# Mutating a minibinder against a four helix bundle protein

The target is a four helix bundle protein from Prosthecochloris.

Target sequence: MGQVRPYQYSFEGLDVWHNARKLVLEIYRLTDGFPDSERYGLTSQVRRAVVSVVSNIAEGSARKNKKDQGHFYQMAYSSLMEVAYQLILSVDLGFMDASIHDQLKLNISEISNKLNALYRSCY

Starting binder: DEERDKKFDEIDELTEEKEEIFDEIEEILKNNGKSPEGAAEIYEKLKQVQEIQKKIHAIQRTID

The two are predicted to dock like this:
């Protein structure tokens, strides 16, 4: 019962989409430990930003027009930068351990590189 | 479609505003990032980014 169906959407074949999806899960897990005072602050902010990365990748992959694809991949990249700065601030405020952040930086860098490649492929 | 292109142009302009704020955050990190004053300033700039992102999202919902 582990296999429901093969890839059905265009984005399910993209490594960057899977990497971003994994990042969403990690961000939700890590921000669950943030102070309650941040529920509608940094916790909400970074969760929204990381979901925007995944949704913009998916939207871009579904577009037929390369110009449209490029716009969505650029928006995904911009949302990823937002996450990166929010995580830096989270460490500075003491909400996240520096060693965990170091690992997330590697994951974010990999996603960033793949997004740049996707963006360039739209030219 | 002229209206759809216009919406993407609006999003591009807003995205550039976000990128300018990201550049400002980079400067704060470089010069003052480890101080309480730097952290507070970055927090305020990220709030500005969020307001821009809300505008982008509102436009994005109207694109076919």
């Amino acid at each position: 019962m582990g296999q429901v169906r093969p890839y059905q959407y265009s984005f399910e074949g993209l490594d960057v989409w899977h990497n971003a999806r994994k990042l969403v899960l990690e961000i939700y897990r890590l921000t669950d430990g943030f102070p309650d005072s941040e529920r509608y602050g940094l916790t909400s902010q970074v969760r929204r930003a990381v979901v925007s990365v995944v949704s913009n990748i998916a939207e871009g992959s579904a577009r037929k027009n390369k110009k449209d694809q490029g716009h969505f991949y650029q928006m995904a990249y911009s949302s990823l930068m937002e996450v990166a700065y929010q995580l830096i601030l989270s460490v500075d405020l003491g909400f996240m351990d520096a060693s965990i952040h170091d690992q997330l930086k590697l994951n974010i860098s990999e996603i960033s590189n793949k997004l740049n490649a996707l963006y360039r492929s739209c030219y | 479609d002229e209206e759809r292109d216009k919406k993407f142009d609006e999003i591009d302009e807003l995205t550039e505003e976000k990128e300018e704020i990201f550049d400002e955050i980079e400067e704060i990190l470089k010069n003052n990032g480890k101080s309480p004053e730097g952290a507070a300033e970055i927090y305020e700039k990220l709030k500005q980014v969020q307001e821009i992102q809300k505008k982008i999202h509102a436009i994005q919902r109207t694109i076919d």

Every structure and outcome here is a computer prediction, untested in the laboratory.

## Round 1: F8->T, Q50->Y, I63->V

Problem: The binder's F8 rests against target D68, H71 and F72, its Q50 hydrogen-bonds to target Q45, and its I63 grazes target R63. Are F8->T, Q50->Y and I63->V together a gain or a loss for binding?

Solution: A large predicted loss, with no reliable bound structure. Losing the ring at 8 or adding bulk at 50 could be responsible, but the effects cannot be separated.

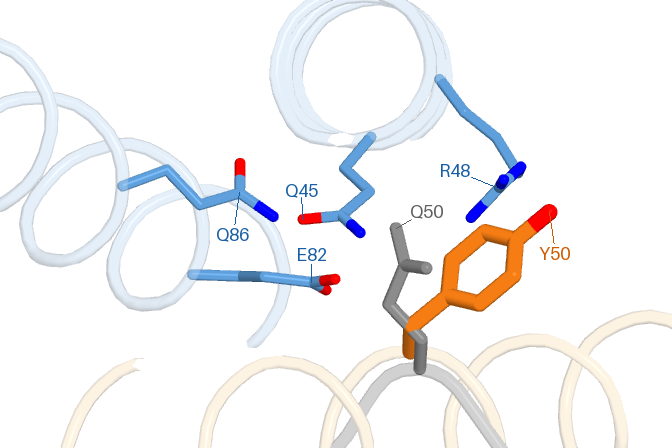
Q50->Y overlaid on the earlier pose near target Q45, R48, E82 and Q86, with the old side chain gray, the new one orange and target residues blue. Dashes in these pictures mark polar contacts in a single prediction; the description keeps to bonds found in a majority of the models.

## Round 2: D5->Y, F22->Y, I25->P

Problem: Binder D5 brushes target K67, F22 lies against target M81, E82 and Y85, and I25 also meets Y85. Do D5->Y, F22->Y and I25->P give the target a stronger partner than the starting design?

Solution: No, a far weaker one is predicted, and its placement is uncertain. Proline may disrupt the binder's first helix, though it is not tested alone.

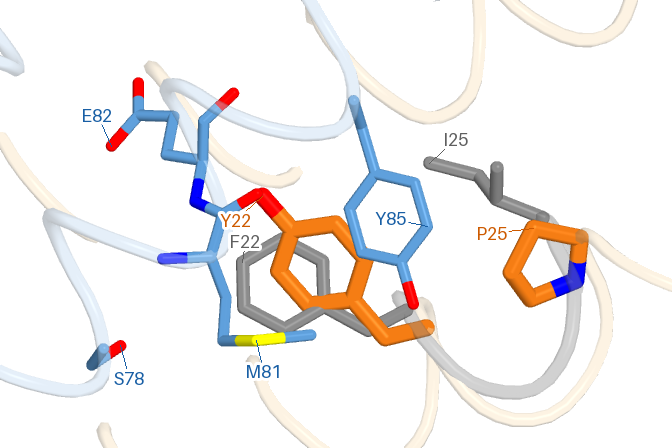
F22->Y and I25->P overlaid on the earlier pose near target M81, E82 and Y85.

## Round 3: F22->D, I25->V, I42->T

Problem: Binder F22 and I25 both touch target Y85, while I42, on the second helix, touches target L89. Are F22->D, I25->V and I42->T harmful or helpful?

Solution: Very harmful, according to the prediction, which finds no convincing complex. Together they probably strip away hydrophobic contact and bring a negative charge near target E82.

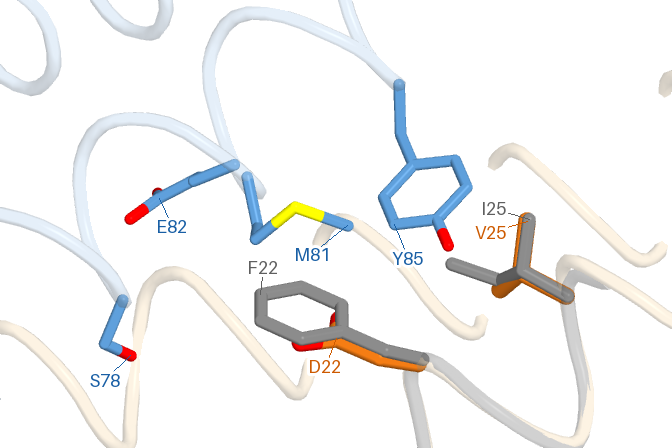
F22->D and I25->V overlaid on the earlier pose near target M81, E82 and Y85.

## Round 4: F8->Y

Problem: Binder F8 nestles against target D68, H71 and F72. Should the F8->Y variant bind better or worse than the starting design?

Solution: Worse; predicted binding drops sharply, and no dependable pose emerges. Tyrosine adds only a hydroxyl, so this site may prefer a wholly nonpolar ring.

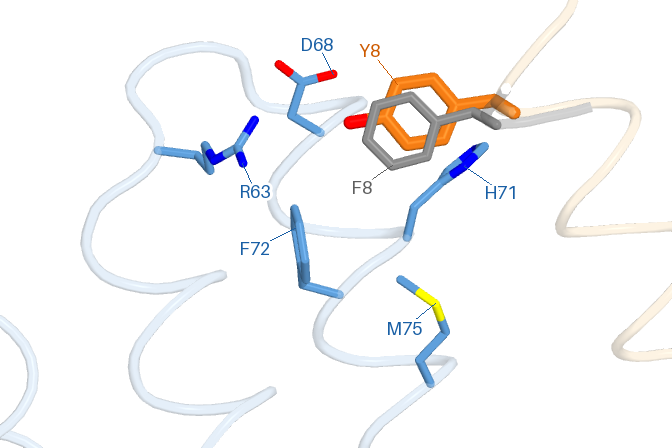
F8->Y near target D68, H71 and F72.

## Round 5: K54->E

Problem: K54, on the binder's second helix, has no lasting contact with the target. Is K54->E a gain or a loss?

Solution: A large computed loss, leaving the binder's position in doubt. The contacts do not explain why this charge reversal matters so much.

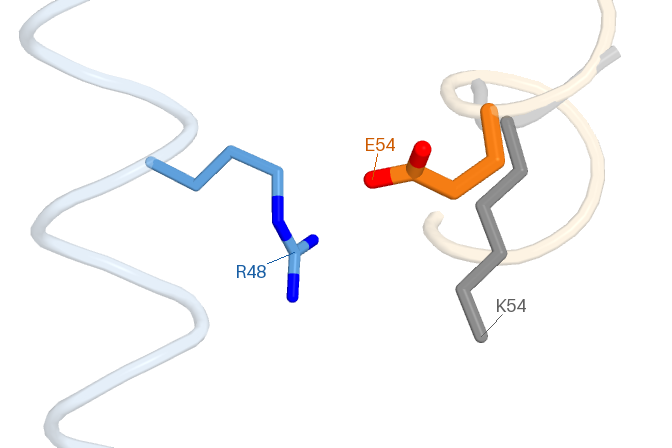
K54->E overlaid on the earlier pose near target R48.

## Round 6: Q53->R

Problem: Binder Q53 lightly touches target S52, S79 and E82. Does Q53->R make a stronger partner?

Solution: No, a much weaker one in the model, with no trustworthy pose. The long arginine may be hard to accommodate in this version of the binder.

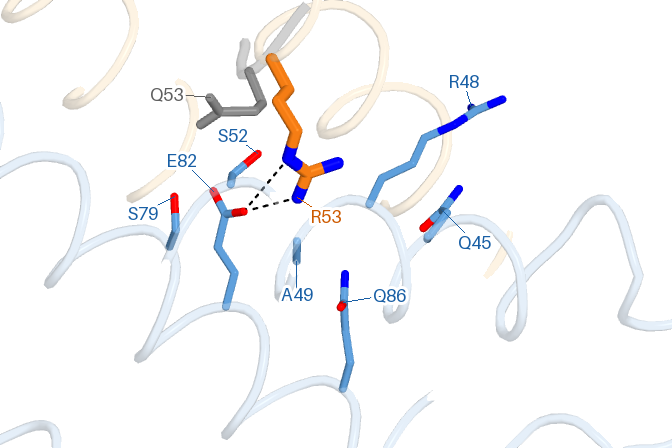
Q53->R near target S52, S79 and E82.

## Round 7: D64->E

Problem: D64, the binder's last residue, makes a backbone hydrogen bond with target R63. Is D64->E harmful or helpful?

Solution: Very harmful, the prediction says. Binder E64 forms a salt bridge with R63, which looks attractive and does not explain the drop. The starting design remains the best so far.

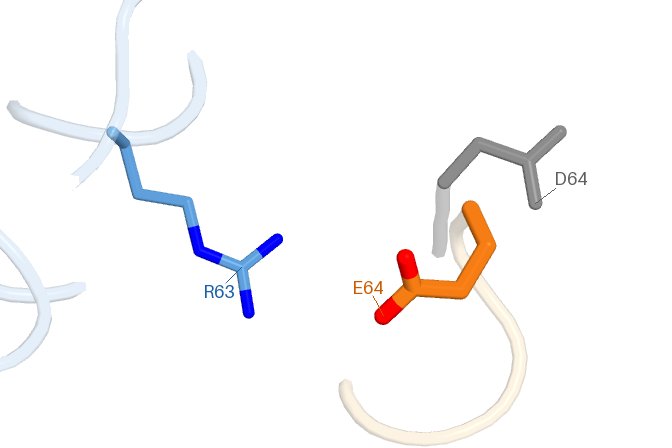
D64->E near target R63, with the old binder overlaid on the new pose.

## Round 8: Q50->S

Problem: Binder Q50 leans against target Q45 and hydrogen-bonds to it. Should the Q50->S variant bind better or worse?

Solution: Better; predicted binding improves. Binder S50 still touches Q45, though the hydrogen bond is gone. A smaller side chain may let the helix settle more comfortably against the target. The mutation is carried forward.

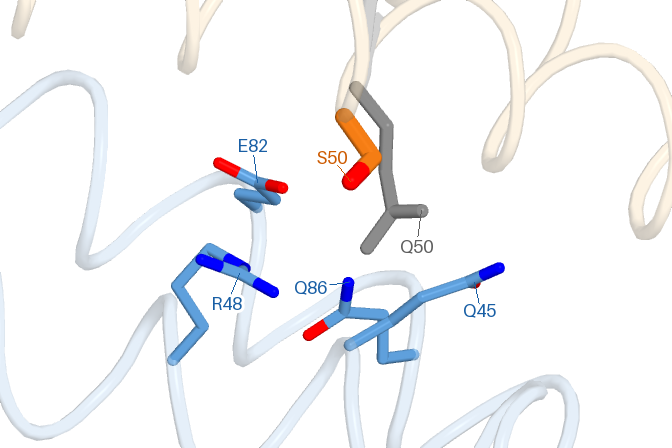
Q50->S near target Q45, R48, E82 and Q86.

## Round 9: A39->I

Problem: A39, early in the binder's second helix, only just reaches target L89 and L93. Is A39->I a gain or a loss against the best design so far?

Solution: A predicted gain. Binder I39 sits against target D92 and L93, and the binder's loop residue K34 now touches D92 too. The larger hydrophobic side chain probably fills space that alanine leaves empty. It joins S50 in the best design so far.

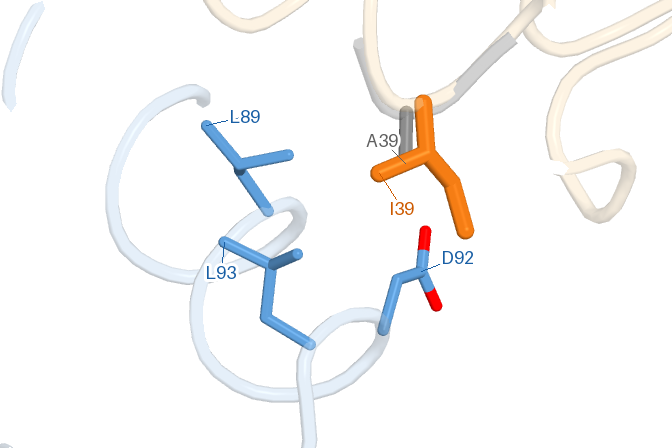
A39->I near target L89, D92 and L93.

## Round 10: F22->Y, K34->Y, D64->S

Problem: Binder F22 covers target M81, E82 and Y85, K34 forms a salt bridge with target D92, and D64 has its backbone hydrogen bond with target R63. Do F22->Y, K34->Y and D64->S make a stronger partner?

Solution: No, a far weaker one is expected, and the model cannot place it reliably. Removing the salt bridge or adding a hydroxyl at 22 could hurt, but no mutation can be singled out.

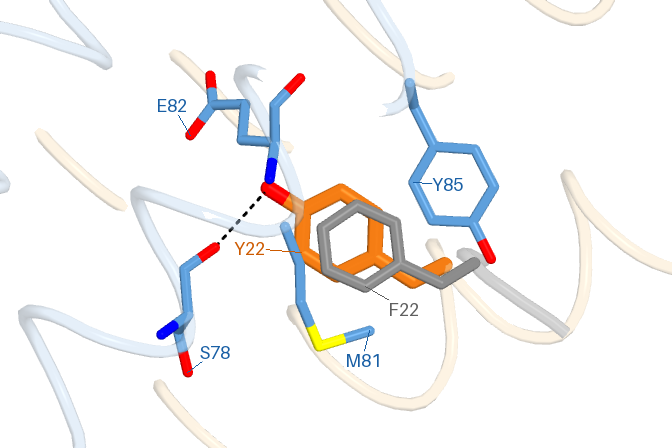
F22->Y near target M81, E82 and Y85.

## Round 11: R4->K, T15->L, V49->A

Problem: Binder R4 forms a salt bridge with target D68, T15 skims target S78, and V49 presses against target E82. Are R4->K, T15->L and V49->A harmful or helpful?

Solution: Helpful, by prediction, and all three are kept. Binder K4 retains the salt bridge and rests against D68, L15 reaches target Q74 and M75, and A49 withdraws almost entirely from E82. Binder S50 gains a backbone hydrogen bond with E82, and I56 meets M75. Better hydrophobic cover for M75 and less crowding near E82 are plausible reasons, but the credit belongs to the group.

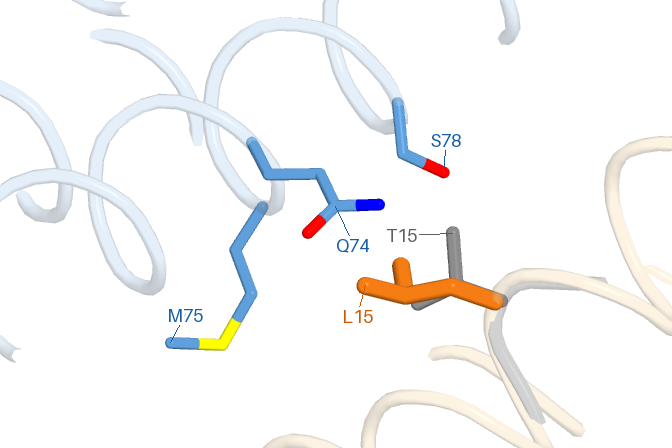
T15->L near target Q74, M75 and S78.

## Round 12: I39->V

Problem: Binder I39 contacts target D92 and L93. Should the I39->V variant bind better or worse than the best design so far?

Solution: Neither; predicted binding is about the same. Binder V39 lets go of D92 but holds L93, suggesting that the hydrophobic contact is the useful one. Isoleucine stays.

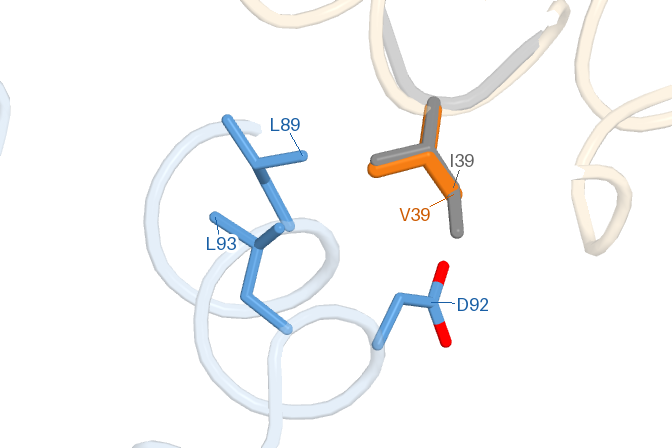
I39->V near target L89, D92 and L93.

## Round 13: F8->Y

Problem: In the best design so far, binder F8 lies against target H71 and F72. Is F8->Y a gain or a loss here?

Solution: A predicted loss. Binder Y8 touches H71 and hydrogen-bonds to target D68, but leaves F72. Binder K4 loses its snug fit against D68 and nears the like-charged target R63, while Q53 loses its hydrogen bond to target S52. The new bond, and a salt bridge from binder D5 to target K67, apparently fail to compensate. Phenylalanine stays.

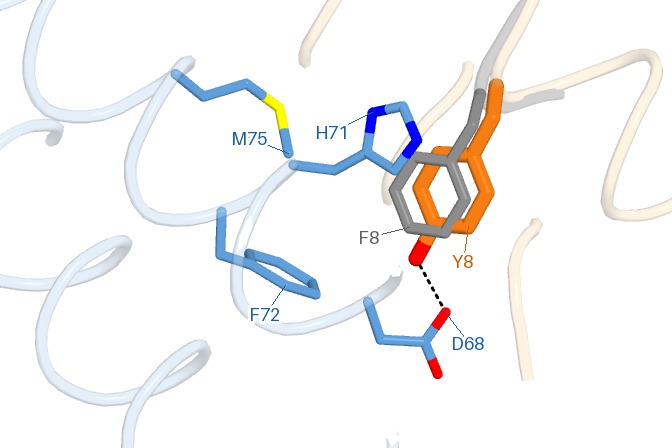
F8->Y near target D68, H71, F72 and M75.

## Round 14: Q53->R

Problem: Binder Q53 now hydrogen-bonds to target S52 and S79. Does Q53->R make a stronger partner than the best design so far?

Solution: No, an equivalent one is predicted. Binder R53 forms a salt bridge with target E82, hydrogen-bonds to the backbone of target Q45, and touches target R48 and A49. However, the bonds to both serines vanish, binder S50 loses a hydrogen bond to R48, and K54 no longer rests against it. The trade seems even, so Q53 stays. The contrast with round 6 suggests that the surrounding sequence matters.

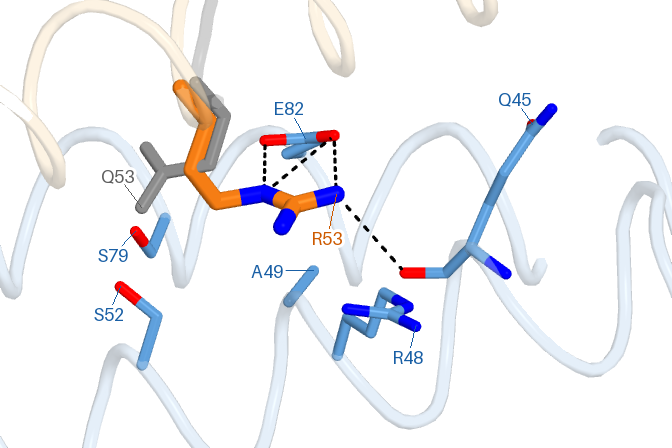
Q53->R near target Q45, R48, S52, S79 and E82.

## Round 15: F8->Y, P36->K, K54->E

Problem: Binder F8 touches target H71 and F72, P36 has no persistent target contact, and K54 lies against the like-charged target R48. Are F8->Y, P36->K and K54->E harmful or helpful?

Solution: Harmful, in the model. Binder E54 forms a salt bridge with R48, and K36 stays clear of the target. Binder Y8 again trades F72 for D68, with the same shifts elsewhere as in round 13. Since F8->Y alone is unfavorable, it may account for the loss. None of these mutations is kept.

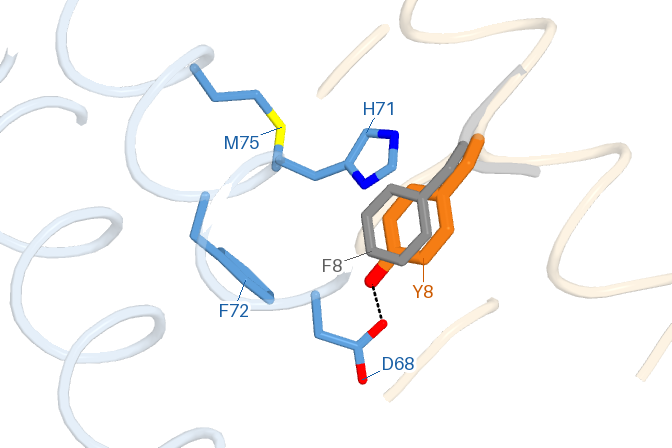
F8->Y near target D68, H71, F72 and M75.

## Round 16: E44->A

Problem: E44, on the binder's second helix, makes no regular contact with the target. Should the E44->A variant bind better or worse?

Solution: Neither; computed binding is about the same. Binder A44 also stays off the target, which probably explains the indifference, although binder Q53 gains contact with target R48. Glutamate stays.

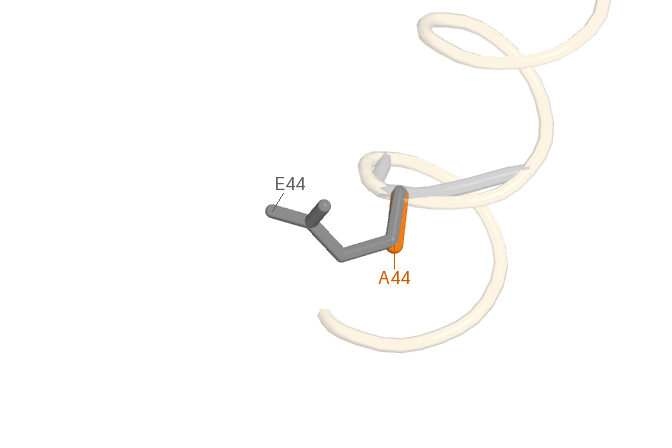
E44->A, with no target residue close enough to draw.

## The final design

The best design overall comes from round 11 and carries R4->K, T15->L, A39->I, V49->A and Q50->S. It is predicted to bind far better than the starting design, with a confidently modelled interface.

Final binder: DEEKDKKFDEIDELLEEKEEIFDEIEEILKNNGKSPEGIAEIYEKLKQASEIQKKIHAIQRTID

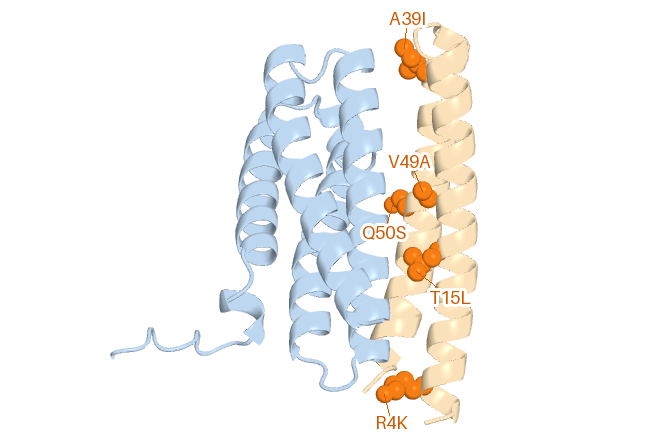
The final complex, with the target pale blue, the binder pale orange and the changed side chains as orange spheres.

## What this target wants

The predictions favor hydrophobic side chains along both binder helices. Binder F8 meets target H71 and F72, while I11, L15 and I56 surround target M75. Binder F22, I25, L29 and L46 gather around target Y85, and I42 and Y43 cover target L89. Position 39 suits isoleucine or valine against target L93.

Polar contacts complete the modelled interface. Binder K4, K18 and K34 pair with target D68, E82 and D92 respectively, and binder E26, Q53 and Q60 supply hydrogen bonds. Serine is favored over glutamine at 50, while alanine at 49 is supported only as part of a group.

The predictions argue against tyrosine at 8, glutamate at 64 and, less firmly, glutamate at 54 or combinations that disturb F22 and I25. An added salt bridge, as at 53, 54 or 64, is no assurance of better predicted binding.